Student: The target is cytoplasmic dynein light chain from Eimeriidae: MTSSQSEVDDVLRVWLASNPSVVGYVVINTDGIPIRHHEKLSRERAVHYTALLTSFCAKARQCMRELFTTDGELTTVRLRTKEGLEFITCQLISGYALIAIQNCTEKPYDNGDASQSAAPEGQEA

The starting design is a 65-residue minibinder: DWKSLSRKERMRIVFPKMRELVKDDPVLKKLKDQSVVVEVGNPDINPYAKILAKVFRKLLKILGQ

Predicted structure:
């Protein structure tokens, strides 16, 4: 039954071709184990990002639960590092997760709320 | 209520709380030495998150979810 693995690879390939800003990814199963990762990521890095981002998502879910009465809607968490990488994680509450690592460095989030009027220029500067 | 808040209000409330939660976590502590920007929200607002959500749903179908 290798057809589902081949289909997974096809989806990932199309996604990477359509989104060159993506410089890494990790697919994580229901046990929190990375089952696929970007060719340019070592397994060590994939495991590291998995641990980091699943912990971060758990904290985000806790945050939503403590601040609001409804926390079941959290499906996506976005973390932006000082180096300009963005880690975007989609996760089901009790299921698979997908981490994308992107070079989305245009107009980094400034300190505080200094966004008076920002006109996004789309994909490229 | 989360949906009744603007994006600016969401970030104003969520960001300080996330910083508190991250600083106490043994794995996430090392993010303290870096500038951490946190956005938590529905993918319909962020274009990169929307794309990722579509990819994720395709993968879930293939993986039998």

How does it sit?

Tutor: The structures and binding effects here are all computed by a model, not measured. The binder's first two helices cover a target helix around F56, K59 and C63. Its short strand pairs with the target strand carrying R78 and R80, and its third helix lies across target C90, L98 and V8.

Student: What happens with I51N+F56A, in the third helix? Binder I51 grazes target W15 and N19, while binder F56 lies against target C90 to L92 and Y96 to L98.

Tutor: Predicted affinity decreases, so the start remains our baseline. N51 hydrogen-bonds to target N19, but A56 reaches only C90 and L92, probably leaving a hydrophobic patch underfilled.

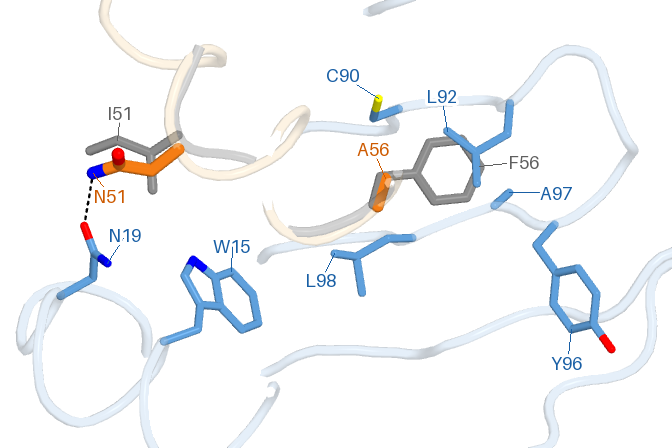
I51N+F56A near target N19, C90 and L92, with old side chains gray, new ones orange and target residues blue. Throughout, dashed lines are the polar contacts of just the one model drawn; some don't hold up in repeat predictions, and the text doesn't count them.

Student: And K8E+N46I? Binder K8 has no lasting contact, and loop residue N46 hydrogen-bonds to target R78.

Tutor: This candidate is predicted to be beneficial and becomes the baseline. E8 stays off the interface, while I46 rests on target T76 and R78. Added nonpolar contact may outweigh the lost hydrogen bond, though neither replacement is tested alone.

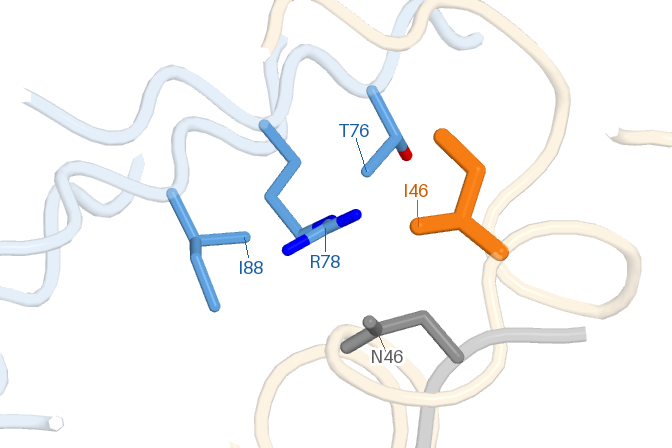
N46I beside target T76, R78 and I88.

Student: How about L28I+D33E, in the second helix? L28 touches target S55, F56 and K59, and D33 skims K82.

Tutor: Predicted affinity decreases sharply. I28 no longer reaches target K59, and E33 makes little contact. Isoleucine branches nearer the backbone and may fit less well.

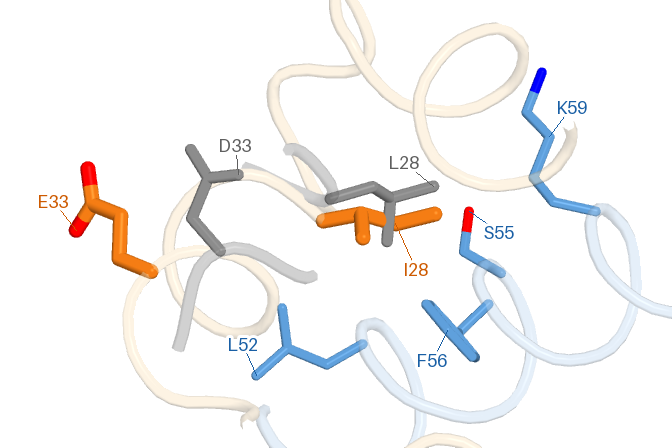
L28I+D33E with target S55, F56 and K59.

Student: Suppose that replacement comes as L28I+L52K? Binder L52, in the third helix, sits among target W15, I88, C90, L98 and A100.

Tutor: That is far less likely to bind, by the model, which cannot place the binder reliably. Burying a charge in that greasy patch is plausibly costly, but L28I is also suspect.

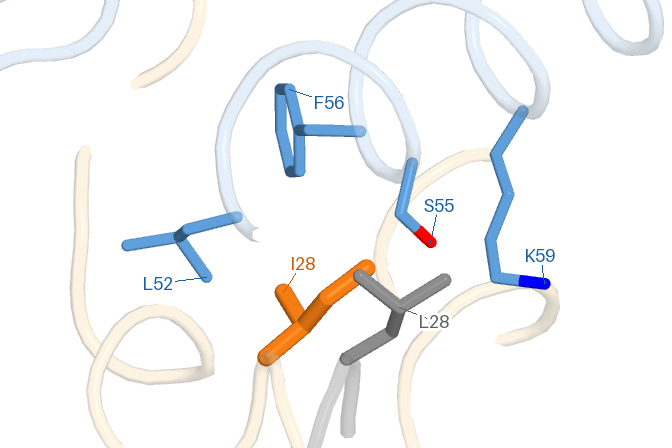
L28I near target L52, F56 and K59.

Student: What about L28F+Q65E, changing that same L28 and the binder's terminal glutamine, which touches target Y96?

Tutor: It is predicted to be deleterious. F28 keeps leucine's partners and adds target L52, and E65 still touches Y96, so the contacts don't explain the decline.

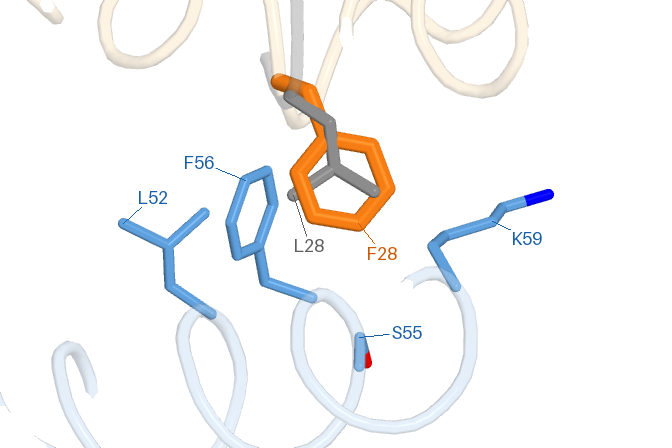
L28F against target L52, S55, F56 and K59.

Student: In the first helix, M18 meets target F56, K59, A60 and C63, and L21 meets K59, Q62 and C63. What does M18Q+L21M do?

Tutor: Predicted affinity drops steeply, and no dependable arrangement emerges. Glutamine's polar amide may be ill-suited to methionine's largely nonpolar seat, although L21M could contribute.

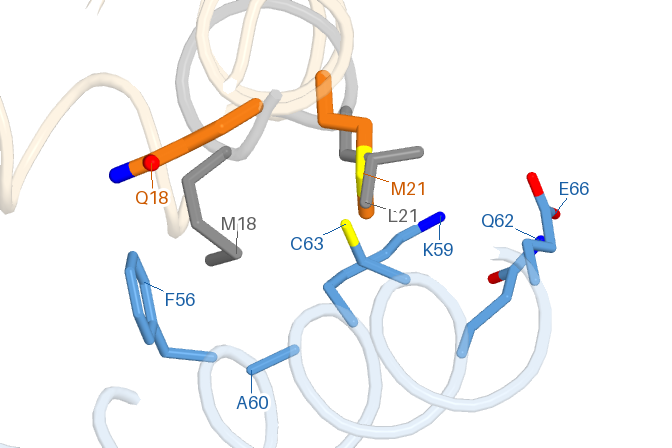
M18Q+L21M with target F56, K59, Q62 and C63.

Student: And L31S+I62G? Second-helix L31 contacts target L52, F56 and L79, while third-helix I62 contacts S4, E7 and V8.

Tutor: The pair is predicted to be strongly deleterious, leaving the binder's position uncertain. Both replacements remove hydrophobic bulk, and glycine may also loosen the helix.

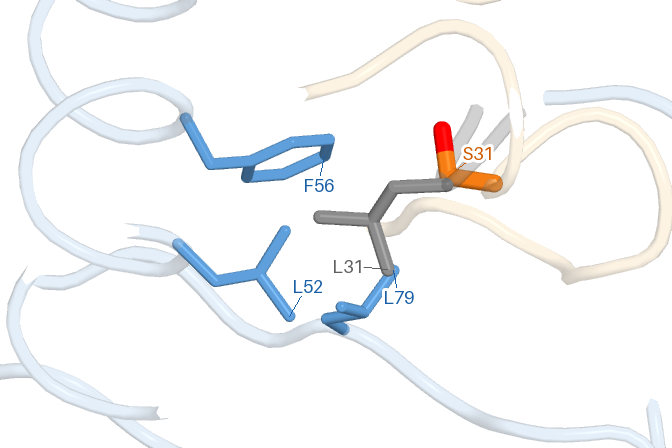
L31S beside target L52, F56 and L79.

Student: Binder strand residue E39 makes a backbone hydrogen bond and a salt bridge with target R78, and nearby G41 bonds to the backbone of target T76. What of E39R+G41N?

Tutor: Binding becomes much less likely, by the model, with no trustworthy complex to inspect. Arginine could repel target R78, and asparagine may resist a backbone shape that glycine allows.

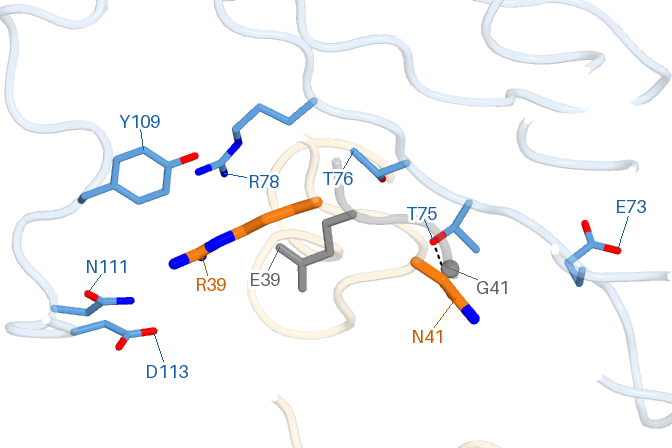
E39R+G41N near target T75, T76 and R78.

Student: How does F56V+L60A fare? Binder F56 covers the target patch around C90 and L98, and L60 touches target L92 and Y96.

Tutor: There is a large decrease in predicted affinity. The binder shifts, V56 retains only target Y96, and A60 has no stable partner. These smaller side chains probably cannot seat the third helix.

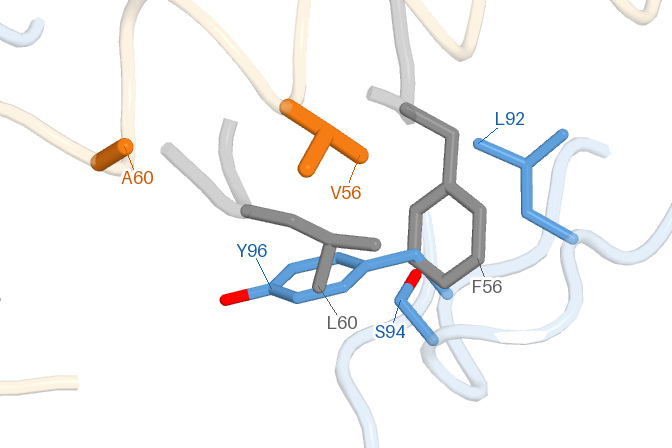
F56V+L60A near target L92 and Y96, with the old binder overlaid on the new pose.

Student: Take L21K+E39Q, altering the leucine beside target K59 and the glutamate paired with target R78.

Tutor: It is predicted to be highly deleterious, and the model settles on no convincing placement. Lysine may bring like charges together, while glutamine cannot form the salt bridge. Either could be responsible.

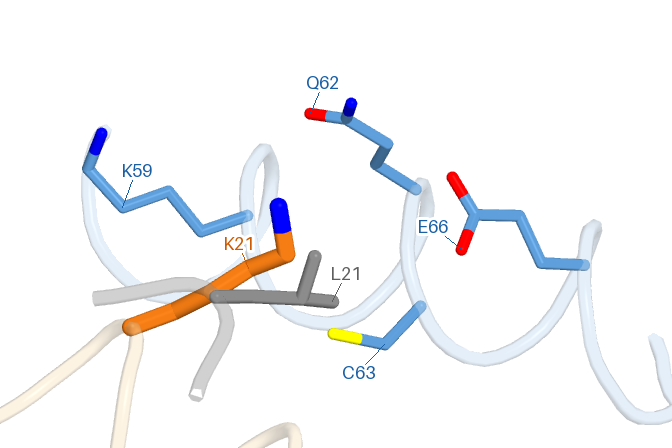
L21K with target K59, Q62 and C63.

Student: What about I13K+N42K? First-helix I13 leans on target L67, and loop residue N42 brushes T76.

Tutor: Predicted affinity falls a long way. K13 meets target F68 instead, K42 finds no regular partner, and binder V36 and V37 lose their packing against target R80. A charge may suit the nonpolar L67 and F68 poorly.

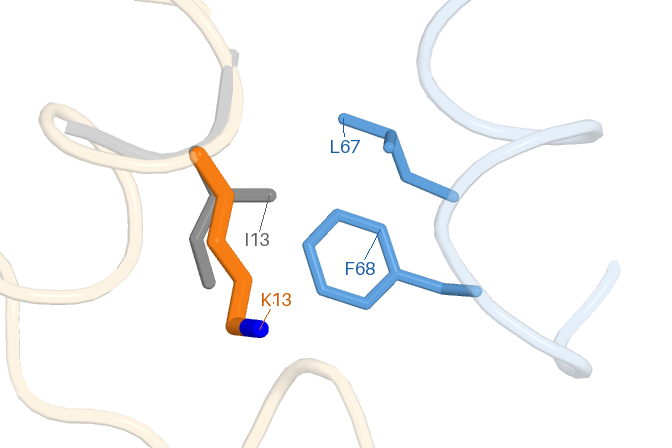
I13K beside target L67 and F68.

Student: And V40L+L52V? Strand residue V40 touches target A60, M64 and V77, and binder L52 occupies the patch around target W15 and I88.

Tutor: Predicted affinity increases, and both replacements join the baseline. L40 additionally reaches target C63, while V52 gives up W15 but keeps I88, C90, L98 and A100. The longer leucine may fill spare room, though the credit can't be divided.

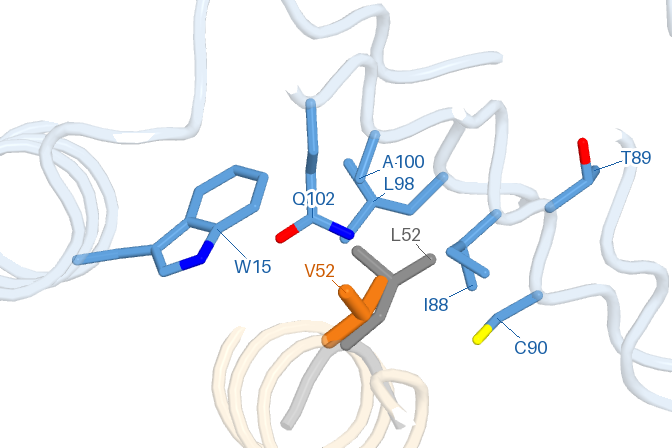
L52V among target W15, I88, C90 and L98.

Student: In the third helix, Y48 contacts target E86, and I51 still grazes W15 and N19. What comes of Y48E+I51D?

Tutor: This candidate is more likely to bind, by the model, and is the new baseline. E48 lies against target R78, D51 only brushes N19, and binder A49 gains target I88. An acid near arginine may help, although no new salt bridge appears.

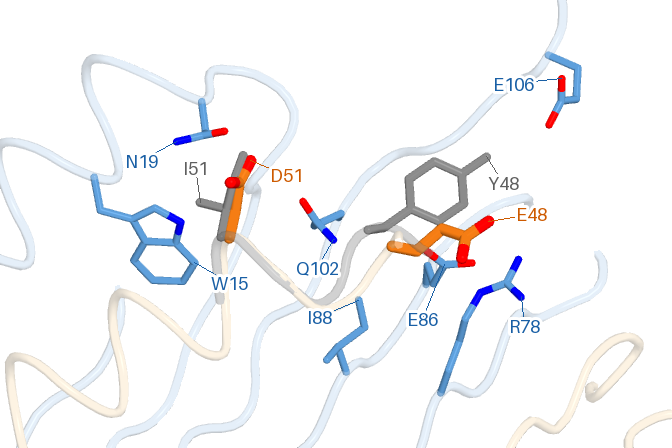
Y48E+I51D with target N19, R78 and E86.

Student: How about G41S+A49V? G41 now bonds to the backbone of target T75 and T76, and A49 has that I88 contact.

Tutor: Predicted affinity decreases greatly. V49 adds target T76, but S41 loses the backbone bonds and scarcely reaches T75. Together with the G41N candidate, this suggests the loop needs glycine's small size or flexibility.

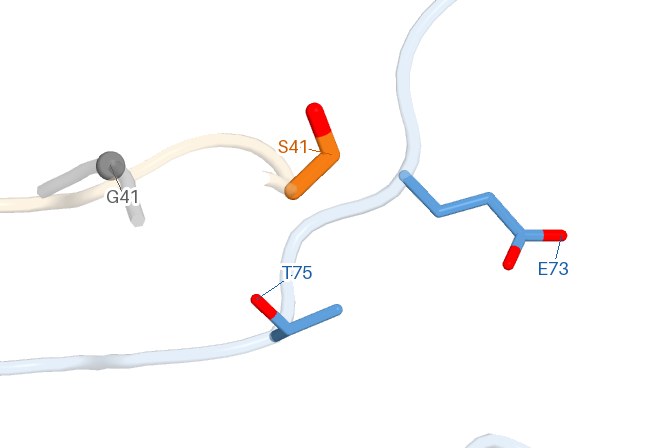
G41S near target E73 and T75, with the old binder overlaid on the new pose.

Student: What does I13L+F56Y do? I13 rests on target L67, and binder F56 on the patch from C90 to L98.

Tutor: It is predicted to be neutral, so the baseline stands. L13 touches target F68. Y56 keeps the ring's contacts and hydrogen-bonds to the backbone of target L92 and Y96, perhaps just repaying the cost of taking its hydroxyl out of water.

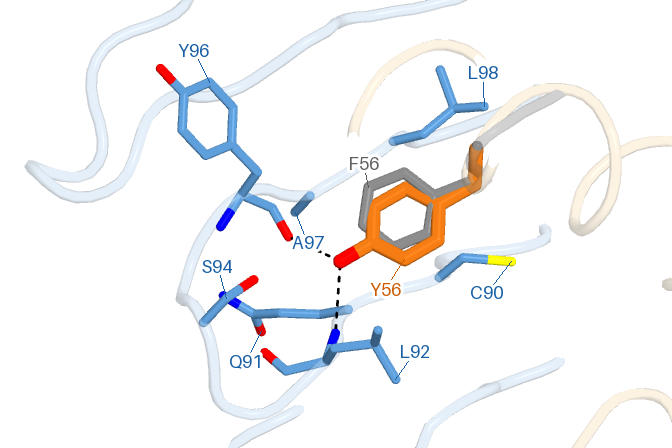
F56Y against target C90, L92, Y96 and L98.

Student: And L59V+I62Y, in the third helix? L59 contacts target V8, V11 and L12, and I62 contacts S4, E7 and V8.

Tutor: Predicted affinity is about unchanged, and neither is kept. V59 holds target V8 and L12, while Y62 meets E7 and V11, possibly covering what valine leaves open.

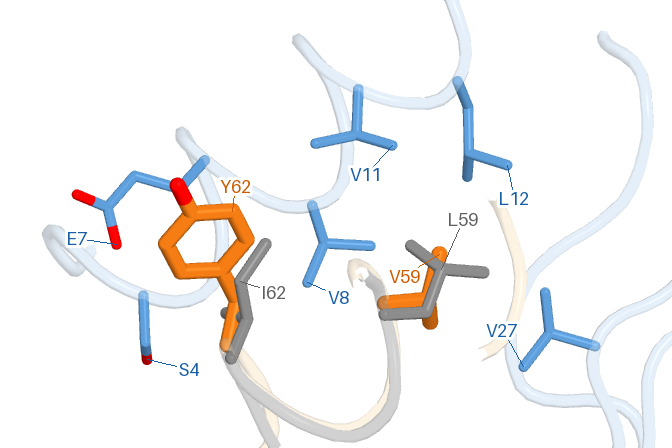
L59V+I62Y with target E7, V8, V11 and L12.

Student: What about I13A+L59N, where I13 meets target L67 and L59 meets that same nonpolar trio?

Tutor: The model finds it far less likely to bind. A13 hardly reaches target L67 and F68, and N59 only skirts E7 and V8. Losing hydrophobic contact at two sites is the likely cause.

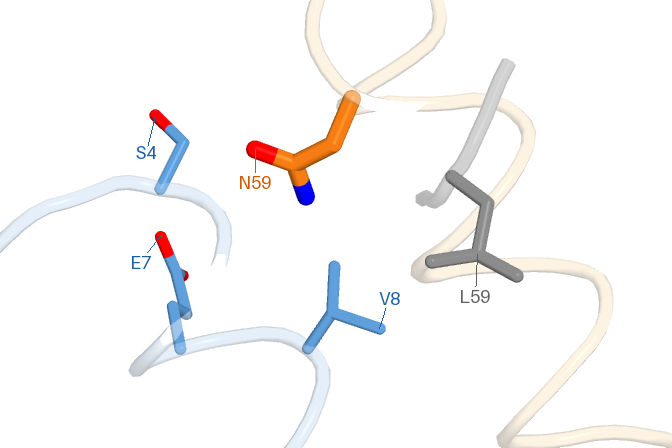
L59N near target S4, E7 and V8, with the old binder overlaid on the new pose.

Student: And V22T+F56Y? First-helix V22 touches target K59, and binder F56 again starts on the patch around C90.

Tutor: The predicted effect is neutral, leaving the baseline in place. T22 touches target F56 and K59, and Y56 again bonds to the target backbone. Either aromatic ring seems acceptable there.

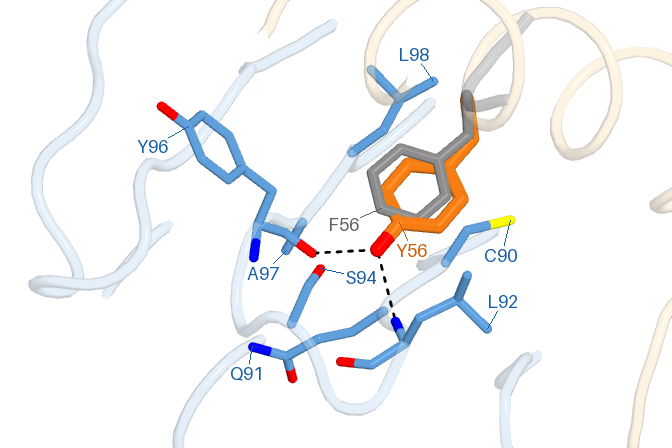
F56Y beside target L92, Y96 and L98.

Student: Which design comes out best, and what does this target want?

Tutor: The best carries K8E+V40L+N46I+Y48E+I51D+L52V and is far more likely to bind than the start, by the model, with a confidently predicted interface: DWKSLSREERMRIVFPKMRELVKDDPVLKKLKDQSVVVELGNPDIIPEAKDVAKVFRKLLKILGQ

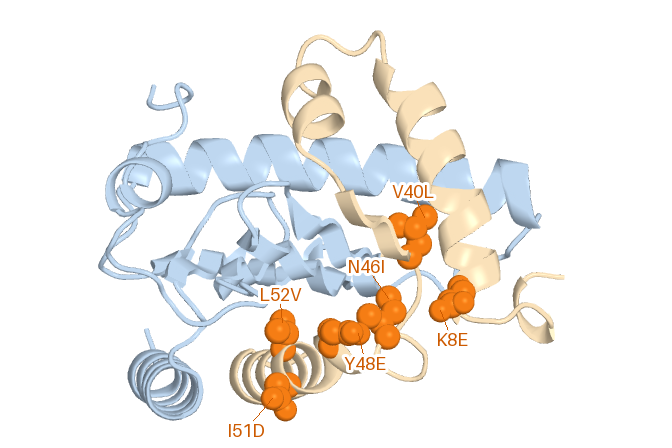
The final complex, with the target pale blue, the binder pale orange and side chains that differ from the start as orange spheres.

Tutor: Because replacements come in pairs, lessons about single positions are inferences. Against the target helix running through F56, C63 and L67, the predictions favor nonpolar binder side chains: isoleucine or leucine at 13, methionine at 18, and leucine at 21, 28, 31 and 40. Shape seems to matter at 28, where candidates with isoleucine or phenylalanine all lose predicted affinity.

Along the target strand, they favor backbone pairing with glycine at binder position 41, and they surround target R78 with acids at 39 and 48 and isoleucine at 46.

In the binder's third helix, they favor a compact hydrophobic residue such as valine at 52, phenylalanine or tyrosine at 56, and hydrophobic bulk at 59, 60 and 62, with some freedom of shape at 59 and 62.

They disfavor putting charges or polar amides into the hydrophobic contacts, cutting those side chains down to alanine, serine or glycine, placing new positive charges beside target K59 or R78, and giving binder position 41 a side chain.